Side-chain changes in a minibinder against the enamine deaminase RidA

The site on RidA, a YjgF/YER057c/UK114 family protein from Pseudomonadota, poses a problem of mixed chemistry. Its largely helical surface sets small alanines and a leucine among charged arginines and glutamates, so a binder meets nonpolar patches and both signs of charge close together. All structures here, and every gain or loss in binding, are computed predictions that no experiment has checked.

Target sequence: MMQYLDPERLPAPAGPYSQATRVSGPGEWLHISGQVGVNMDGTTPAAFEAQAELAWGYLAQALEAAGMDMGHVVKTTTYLVARADAAAMRAIRLRHLGAHRPASTLVLVAGLLDPAWKIEVEAVAFRPGGTH

Starting binder, 81 residues: SKKNYYKMILQDLKEVLKNEGFSEEELKDMGLDGDPKEIIEFPPEEFNKIIDALVAGDREKLKKLVKKYIKKWKEEKKKNQ

Modelled complex:
């Protein structure tokens, strides 16, 4: 079972996320490696928005391969290089997460492994197992 | 129904558009001169068209889609007051 937690003794979330996501009971965990905005042919789009759509789309593909969807995501961590890209990232994330508000970390980093990469996003997901 | 609508703060939409090179005058022309904390609600089909234009870098289509939807949304909001 997955539950959003926003304890009164923590500040209210500053965006569409929860302060914690509680998971209990049996099920399957999926840890998704950081996804970057690189096309399947190895090329990197110049625009941030194209890279962000690719990275979030690859998270969706990893989930699908495991029989999951974005509603199973427990935590996301997003690494950006430029502060100005945060609003576009949130808009693209909204398309993928909808009303789902998992725990979230968003940080600016000095750079990603390739200097052309503008975003990396990793996630952890859980699907409850109903039968024993 | 509005249960499937995407909700986005006006200020976030403005920041996205500023980063695409739209001036404050262009943002005003698109109807984005209201309360920065106002929550805009998009049906999925309208939101996806806007994000597709954003991802494609199609600045003129992005402007047209946003302007048309914001006008429609403001008119609907007046009817429901």
């Amino acid at each position: 079972m997955m539950q959003y937690l926003d304890p009164e003794r923590l500040p209210a979330p500053a965006g569409p996320y929860s302060q914690a996501t509680r998971v209990s009971g049996p099920g399957e965990w999926l840890h998704i490696s950081g996804q970057v905005g690189v096309n399947m042919d190895g090329t990197t789009p110049a625009a941030f928005e194209a890279q962000a759509e690719l990275a979030w789309g690859y998270l969706a593909q990893a989930l699908e391969a495991a029989g999951m969807d974005m509603g199973h995501v427990v935590k996301t961590t997003t690494y950006l290089v430029a502060r100005a890209d945060a609003a576009a990232m949130r808009a693209i994330r909204l398309r993928h997460l909808g009303a789902h508000r998992p725990a979230s970390t968003l940080v600016l980093v000095a750079g990603l492994l390739d200097p052309a990469w503008k975003i990396e996003v990793e996630a952890v997901a859980f699907r409850p197992g109903g039968t024993h | 129904s509005k249960k499937n609508y995407y909700k986005m703060i006006l200020q976030d939409l403005k920041e996205v558009l500023k980063n695409e090179g739209f001036s404050e005058e262009e943002l005003k022309d698109m109807g984005l001169d209201g309360d920065p904390k106002e929550i805009i609600e998009f049906p999925p089909e309208e939101f996806n068209k806007i994000i597709d234009a954003l991802v494609a870098g199609d600045r003129e289509k992005l402007k047209k889609l946003v302007k048309k939807y914001i006008k429609k949304w403001k008119e609907e909001k007046k009817k429901n007051q």

The starting design is the current lead at the outset, and each round alters whichever design then holds that place.

Round 1 puts glycine in place of binder Asp12, which forms a salt bridge with target Arg90, and glutamate in place of Phe47, which rests against target Leu94 and Arg95. The variant ranks far worse, with no reliable bound arrangement. Losing a charge pair or putting a charge on a nonpolar contact could each be responsible.

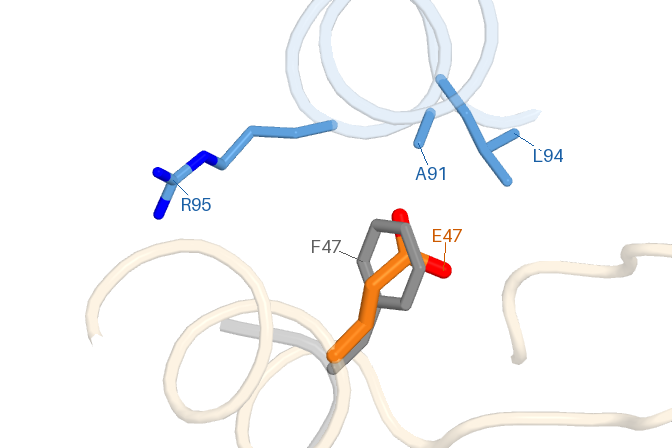
Glutamate in place of Phe47, overlaid on the earlier pose, with the old side chain gray, the new one orange and target Ala91, Leu94 and Arg95 blue. These views use one predicted model apiece and draw its polar contacts as dashes; only those that persist from model to model count as bonds in the text.

Round 2 tries serine in place of binder Leu54, which lies against target Glu49. The modelled interaction gets much weaker, and the binder's placement becomes uncertain. Serine is probably too small and polar to reproduce leucine's packing.

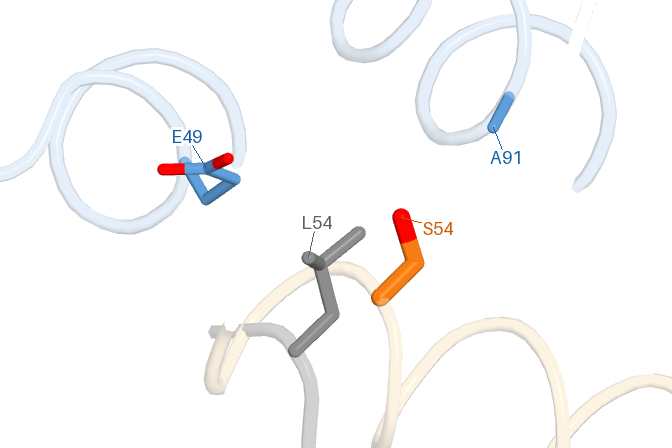
Serine in place of Leu54, with target Glu49 and Ala91.

In round 3, tryptophan stands in place of binder Asp12, the partner of target Arg90. This ranks far worse. No dependable complex emerges, plausibly because a bulky neutral ring cannot replace a carboxylate in a salt bridge.

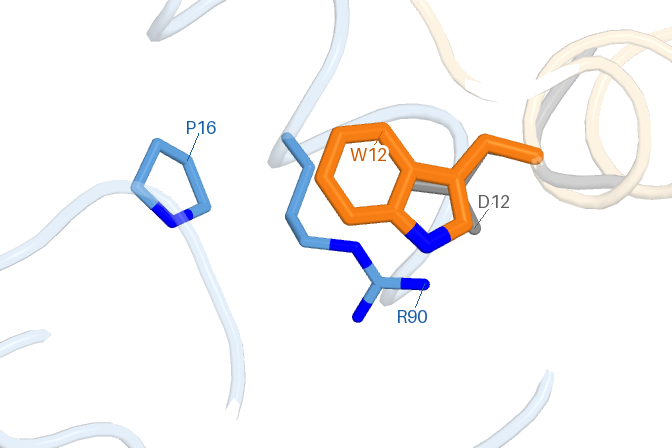
Tryptophan in place of Asp12, overlaid on the earlier pose, with target Pro16 and Arg90.

Round 4 combines isoleucine in place of binder Val16, which touches target Ala87 and Ala88, with histidine in place of Leu54, beside target Glu49. Together they rank worse. Ile16 keeps both alanine contacts, and His54 touches and hydrogen-bonds to Glu49, but binder Tyr6, Asn19 and Ile51 lose their packing against target Arg95, Ala84 and Ala91, respectively. The new bond apparently fails to offset a looser fit, though neither change can be blamed alone.

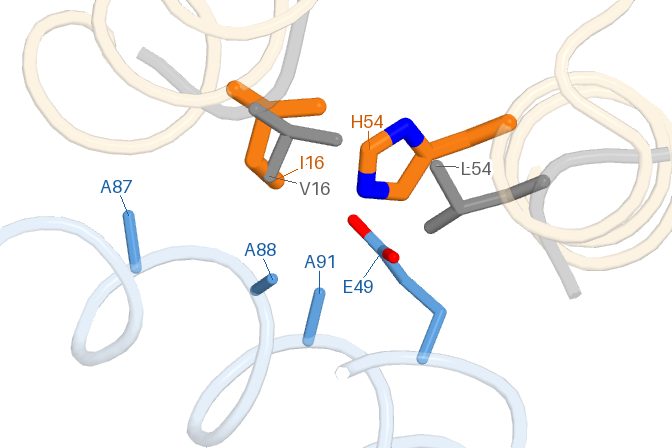
Isoleucine in place of Val16 and histidine in place of Leu54, with target Glu49, Ala87, Ala88 and Ala91.

Round 5 introduces serine in place of binder Lys2, a loop residue without lasting contact with the target. The modelled interaction gets weaker. Ser2 makes no persistent contact either, and binder Asn19 stops packing against target Ala84, but the contacts do not show how these are connected.

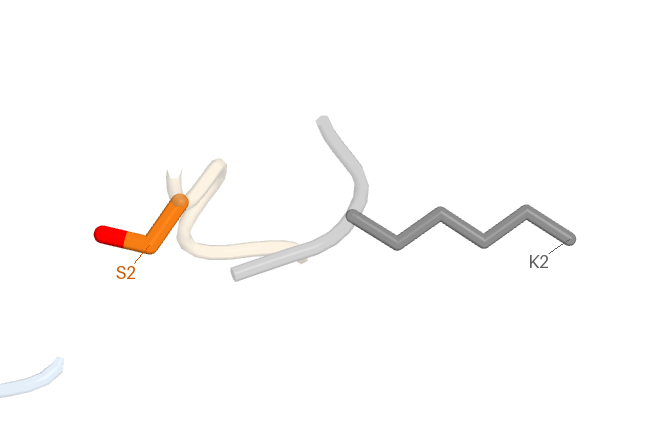
Serine in place of Lys2, with the old binder overlaid on the new pose and no target residue close enough to draw.

Round 6 sets glutamate in place of binder Lys49, on the third helix and likewise without a regular target partner. The design ranks far worse and cannot be placed with confidence. No direct contact explains this; the charge reversal may disturb the binder's own helix or its longer-range electrostatics.

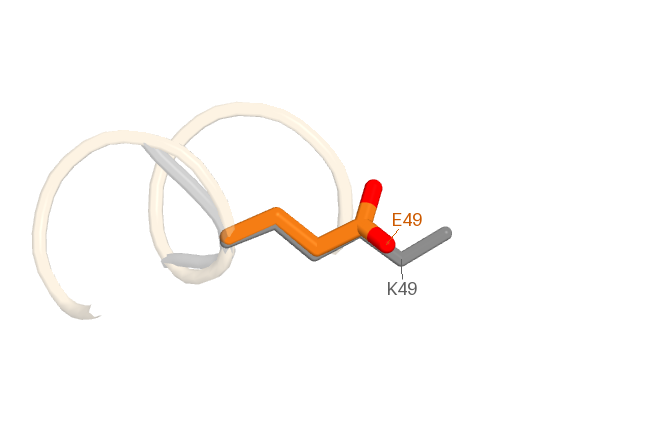
Glutamate in place of binder Lys49, overlaid on the earlier pose, with no target residue near enough to show.

Round 7 puts tryptophan in place of binder Asp52, which forms a salt bridge from the third helix to target Arg95. A much weaker modelled interaction follows, with no well-defined binding position. The lost charge is a likely cause, and the added bulk may contribute.

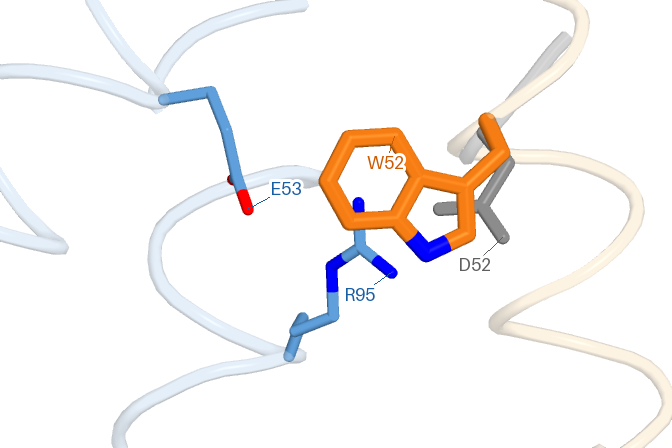
Tryptophan in place of Asp52, overlaid on the earlier pose, with target Glu53 and Arg95.

Round 8 pairs leucine in place of binder Glu20, which sits near the like charge of target Glu49, with lysine in place of Asn48, which only grazes target Arg95. The pair ranks far worse, leaving the bound geometry unresolved. Lys48 may repel Arg95, or leucine may suit its charged neighbor poorly; the effects cannot be separated.

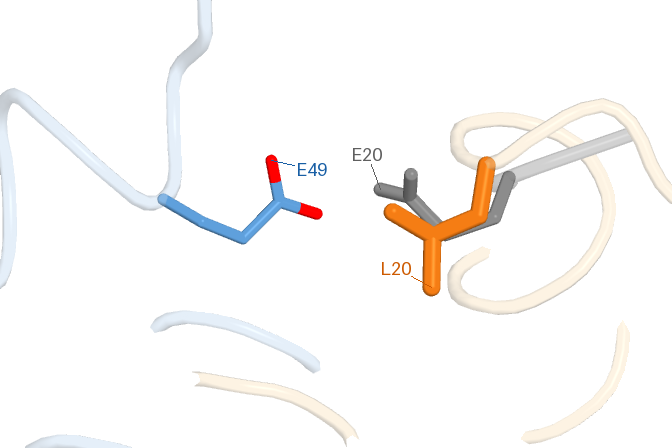
Leucine in place of Glu20, with target Glu49.

Round 9 tests lysine in place of binder Leu54, next to target Glu49. The modelled interaction becomes far weaker, and no trustworthy arrangement is found. Although lysine could in principle pair with glutamate, the serine, histidine and lysine variants together suggest that this position depends on nonpolar packing.

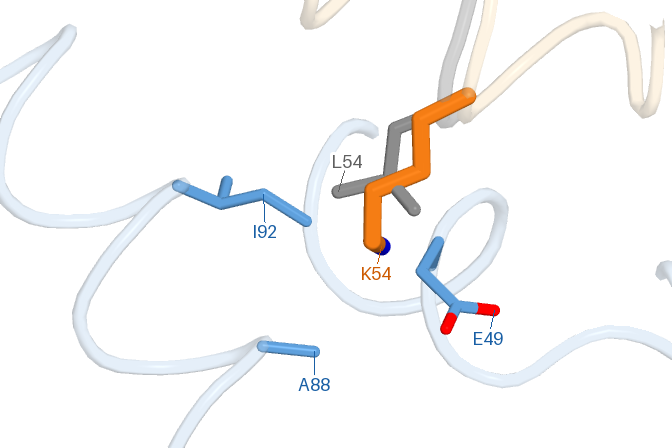
Lysine in place of Leu54, overlaid on the earlier pose, with target Glu49, Ala88 and Ile92.

Round 10, still working from the starting design, puts methionine in place of Tyr6, a binder strand residue touching target Leu94, Arg95 and Gly98. It ranks better and becomes the current lead. Met6 keeps Leu94 and Gly98 but gives up Arg95, and binder Asn19 loses its packing against target Ala84. With no contact added, the gain may reflect a flexible side chain fitting this spot more comfortably than a rigid ring.

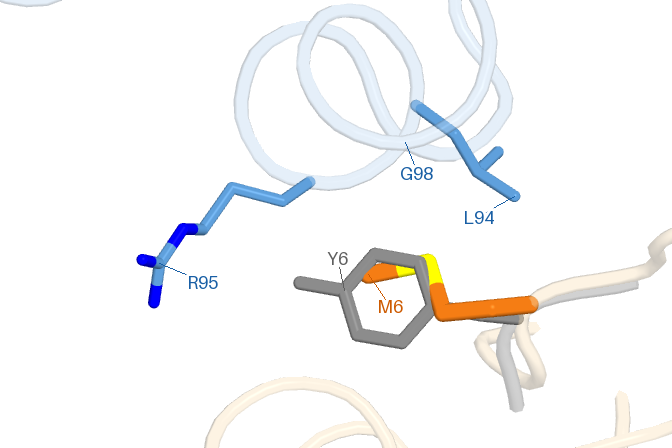
Methionine in place of Tyr6, with target Leu94, Arg95 and Gly98.

Round 11 has one change, isoleucine in place of Val16, on the binder's first helix facing target Ala87 and Ala88. The modelled interaction gets stronger, so Ile16 joins Met6 in the current lead. Both alanines remain in contact, and binder Met8 now reaches target Ala91. The extra carbon probably fills space above the small alanines. This points toward histidine as the liability in round 4, although the background differs.

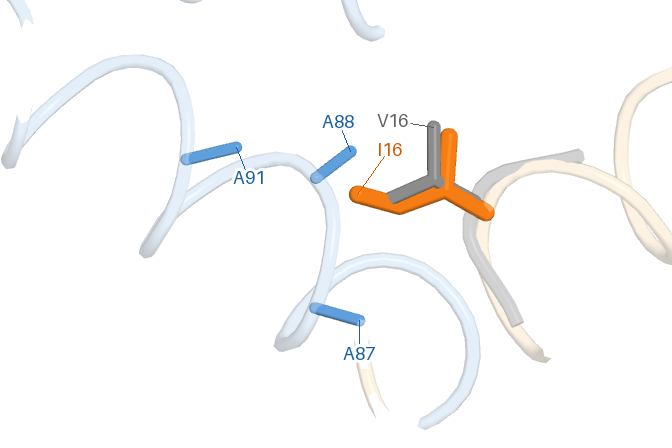
Isoleucine in place of Val16, with target Ala87, Ala88 and Ala91.

In round 12, asparagine goes in place of binder Asp52, the salt-bridge partner of target Arg95. The result ranks far worse than the current lead. Asn52 still hydrogen-bonds to Arg95 and has nearly the same shape as aspartate, so the negative charge itself appears to matter.

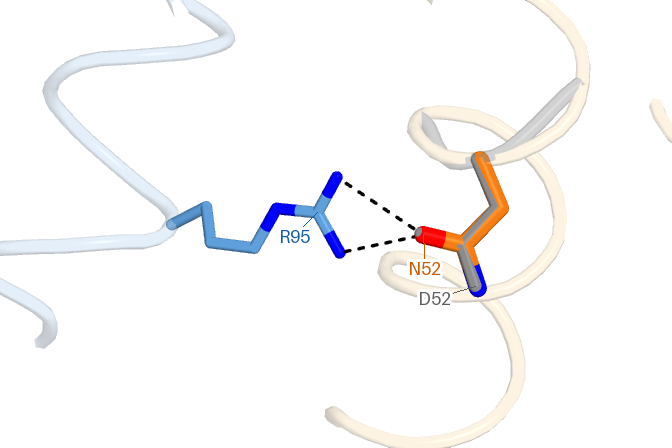
Asparagine in place of Asp52, with target Arg95.

Round 13 tries tryptophan in place of binder Phe47, which in the current lead covers target Ala91, Leu94 and Arg95. The modelled interaction weakens sharply, and the docking becomes unreliable. The larger ring system probably exceeds the space that phenylalanine fills.

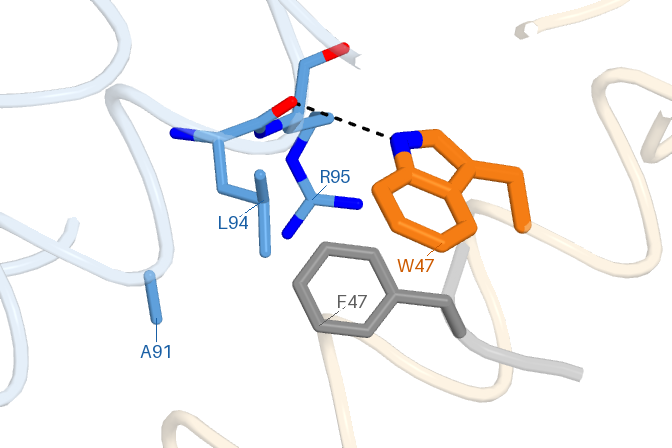
Tryptophan in place of Phe47, with target Ala91, Leu94 and Arg95.

Round 14 puts tryptophan in place of binder Asp12, which now touches target Ala87 while pairing with Arg90. As in round 3, the variant ranks far worse and lacks a convincing bound position. The changes retained since then seem to leave the need for a small acidic residue intact.

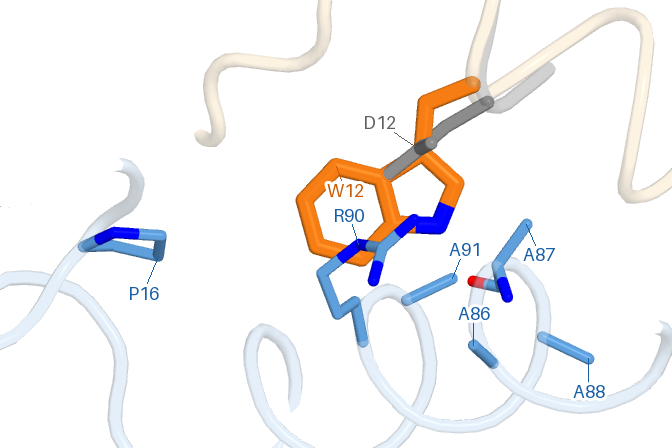
Tryptophan in place of Asp12, overlaid on the earlier pose, with target residues including Ala87, Arg90 and Ala91.

Round 15 makes two changes on the binder's first helix: lysine in place of Leu10, which has no consistent target contact, and glutamine in place of Glu20, near target Glu49. The design ranks better, and both pass into the current lead. Gln20 hydrogen-bonds to Glu49, while Lys10 finds no regular partner on the target. Exchanging repulsion for a hydrogen bond is a plausible explanation, but neither change is tested alone.

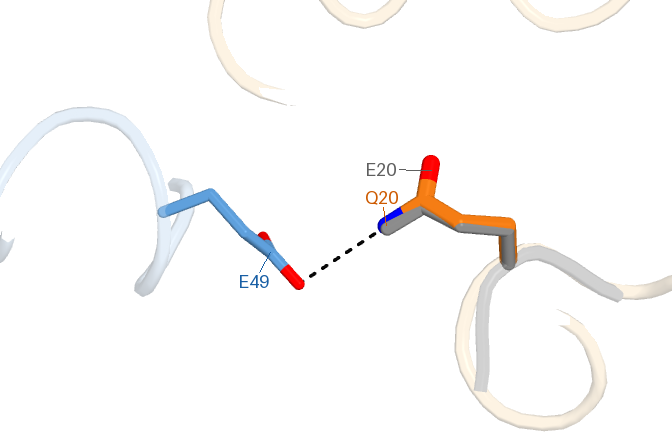
Glutamine in place of Glu20, with target Glu49.

Round 16 introduces leucine in place of binder Ile16, against target Ala87 and Ala88. The modelled interaction is essentially unchanged, and the current lead keeps isoleucine. Leu16 touches the same alanines, and binder Asn19 regains its packing against target Ala84. Nonpolar volume seems to matter more here than where the side chain branches.

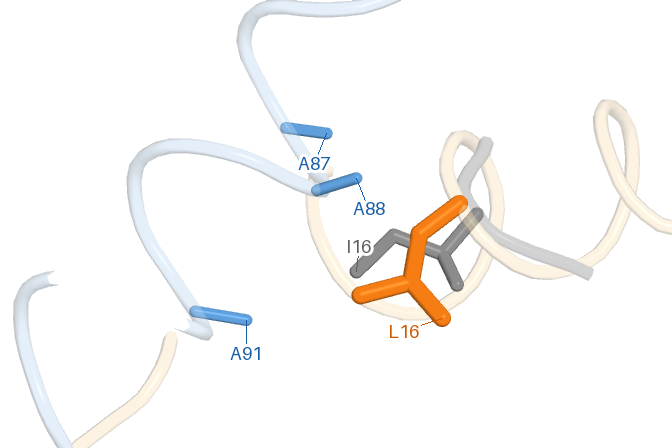
Leucine in place of Ile16, with target Ala87, Ala88 and Ala91.

The best design overall comes from round 15. It carries methionine in place of Tyr6, lysine in place of Leu10, isoleucine in place of Val16 and glutamine in place of Glu20. It ranks far better than the start, and its interface is predicted with confidence.

Final binder sequence: SKKNYMKMIKQDLKEILKNQGFSEEELKDMGLDGDPKEIIEFPPEEFNKIIDALVAGDREKLKKLVKKYIKKWKEEKKKNQ

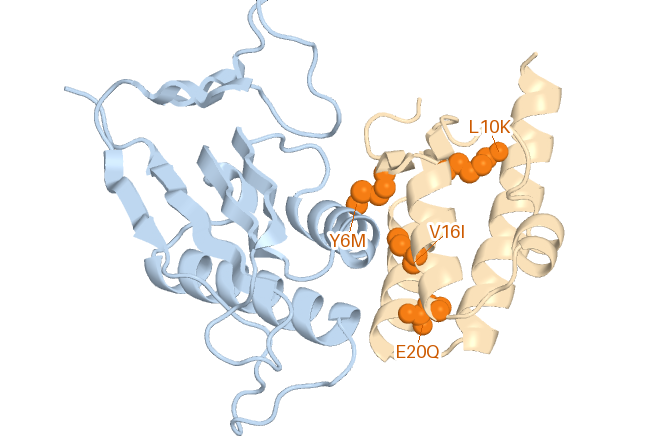
The whole final complex, with the target pale blue, the binder pale orange and the side chains that differ from the start as orange spheres.

The predictions favor a binder that covers the target's alanine-rich helix with closely fitted nonpolar groups and meets its arginines with acids. Binder Asp12 pairs with target Arg90, and Asp52 with target Arg95. The nonpolar surface suits isoleucine or leucine at binder position 16 over target Ala87 and Ala88, phenylalanine at 47 over target Ala91, Leu94 and Arg95, and methionine at 6 beside target Leu94 and Gly98. Near target Glu49, the favored design has leucine at 54 and a neutral hydrogen-bonding glutamine at 20, the latter assessed only alongside Lys10. Binder Met8, Glu15, Ile51 and Val55 add packing, and Asn19 hydrogen-bonds to the backbone of target Ala84, but their alternatives are untested.

On the binder, the predictions argue against removing either aspartate's charge, enlarging Phe47 to tryptophan, or making position 54 polar or charged. They also favor keeping Lys2 and Lys49, whose replacements weaken the modelled interaction even though neither lysine holds a lasting contact with the target.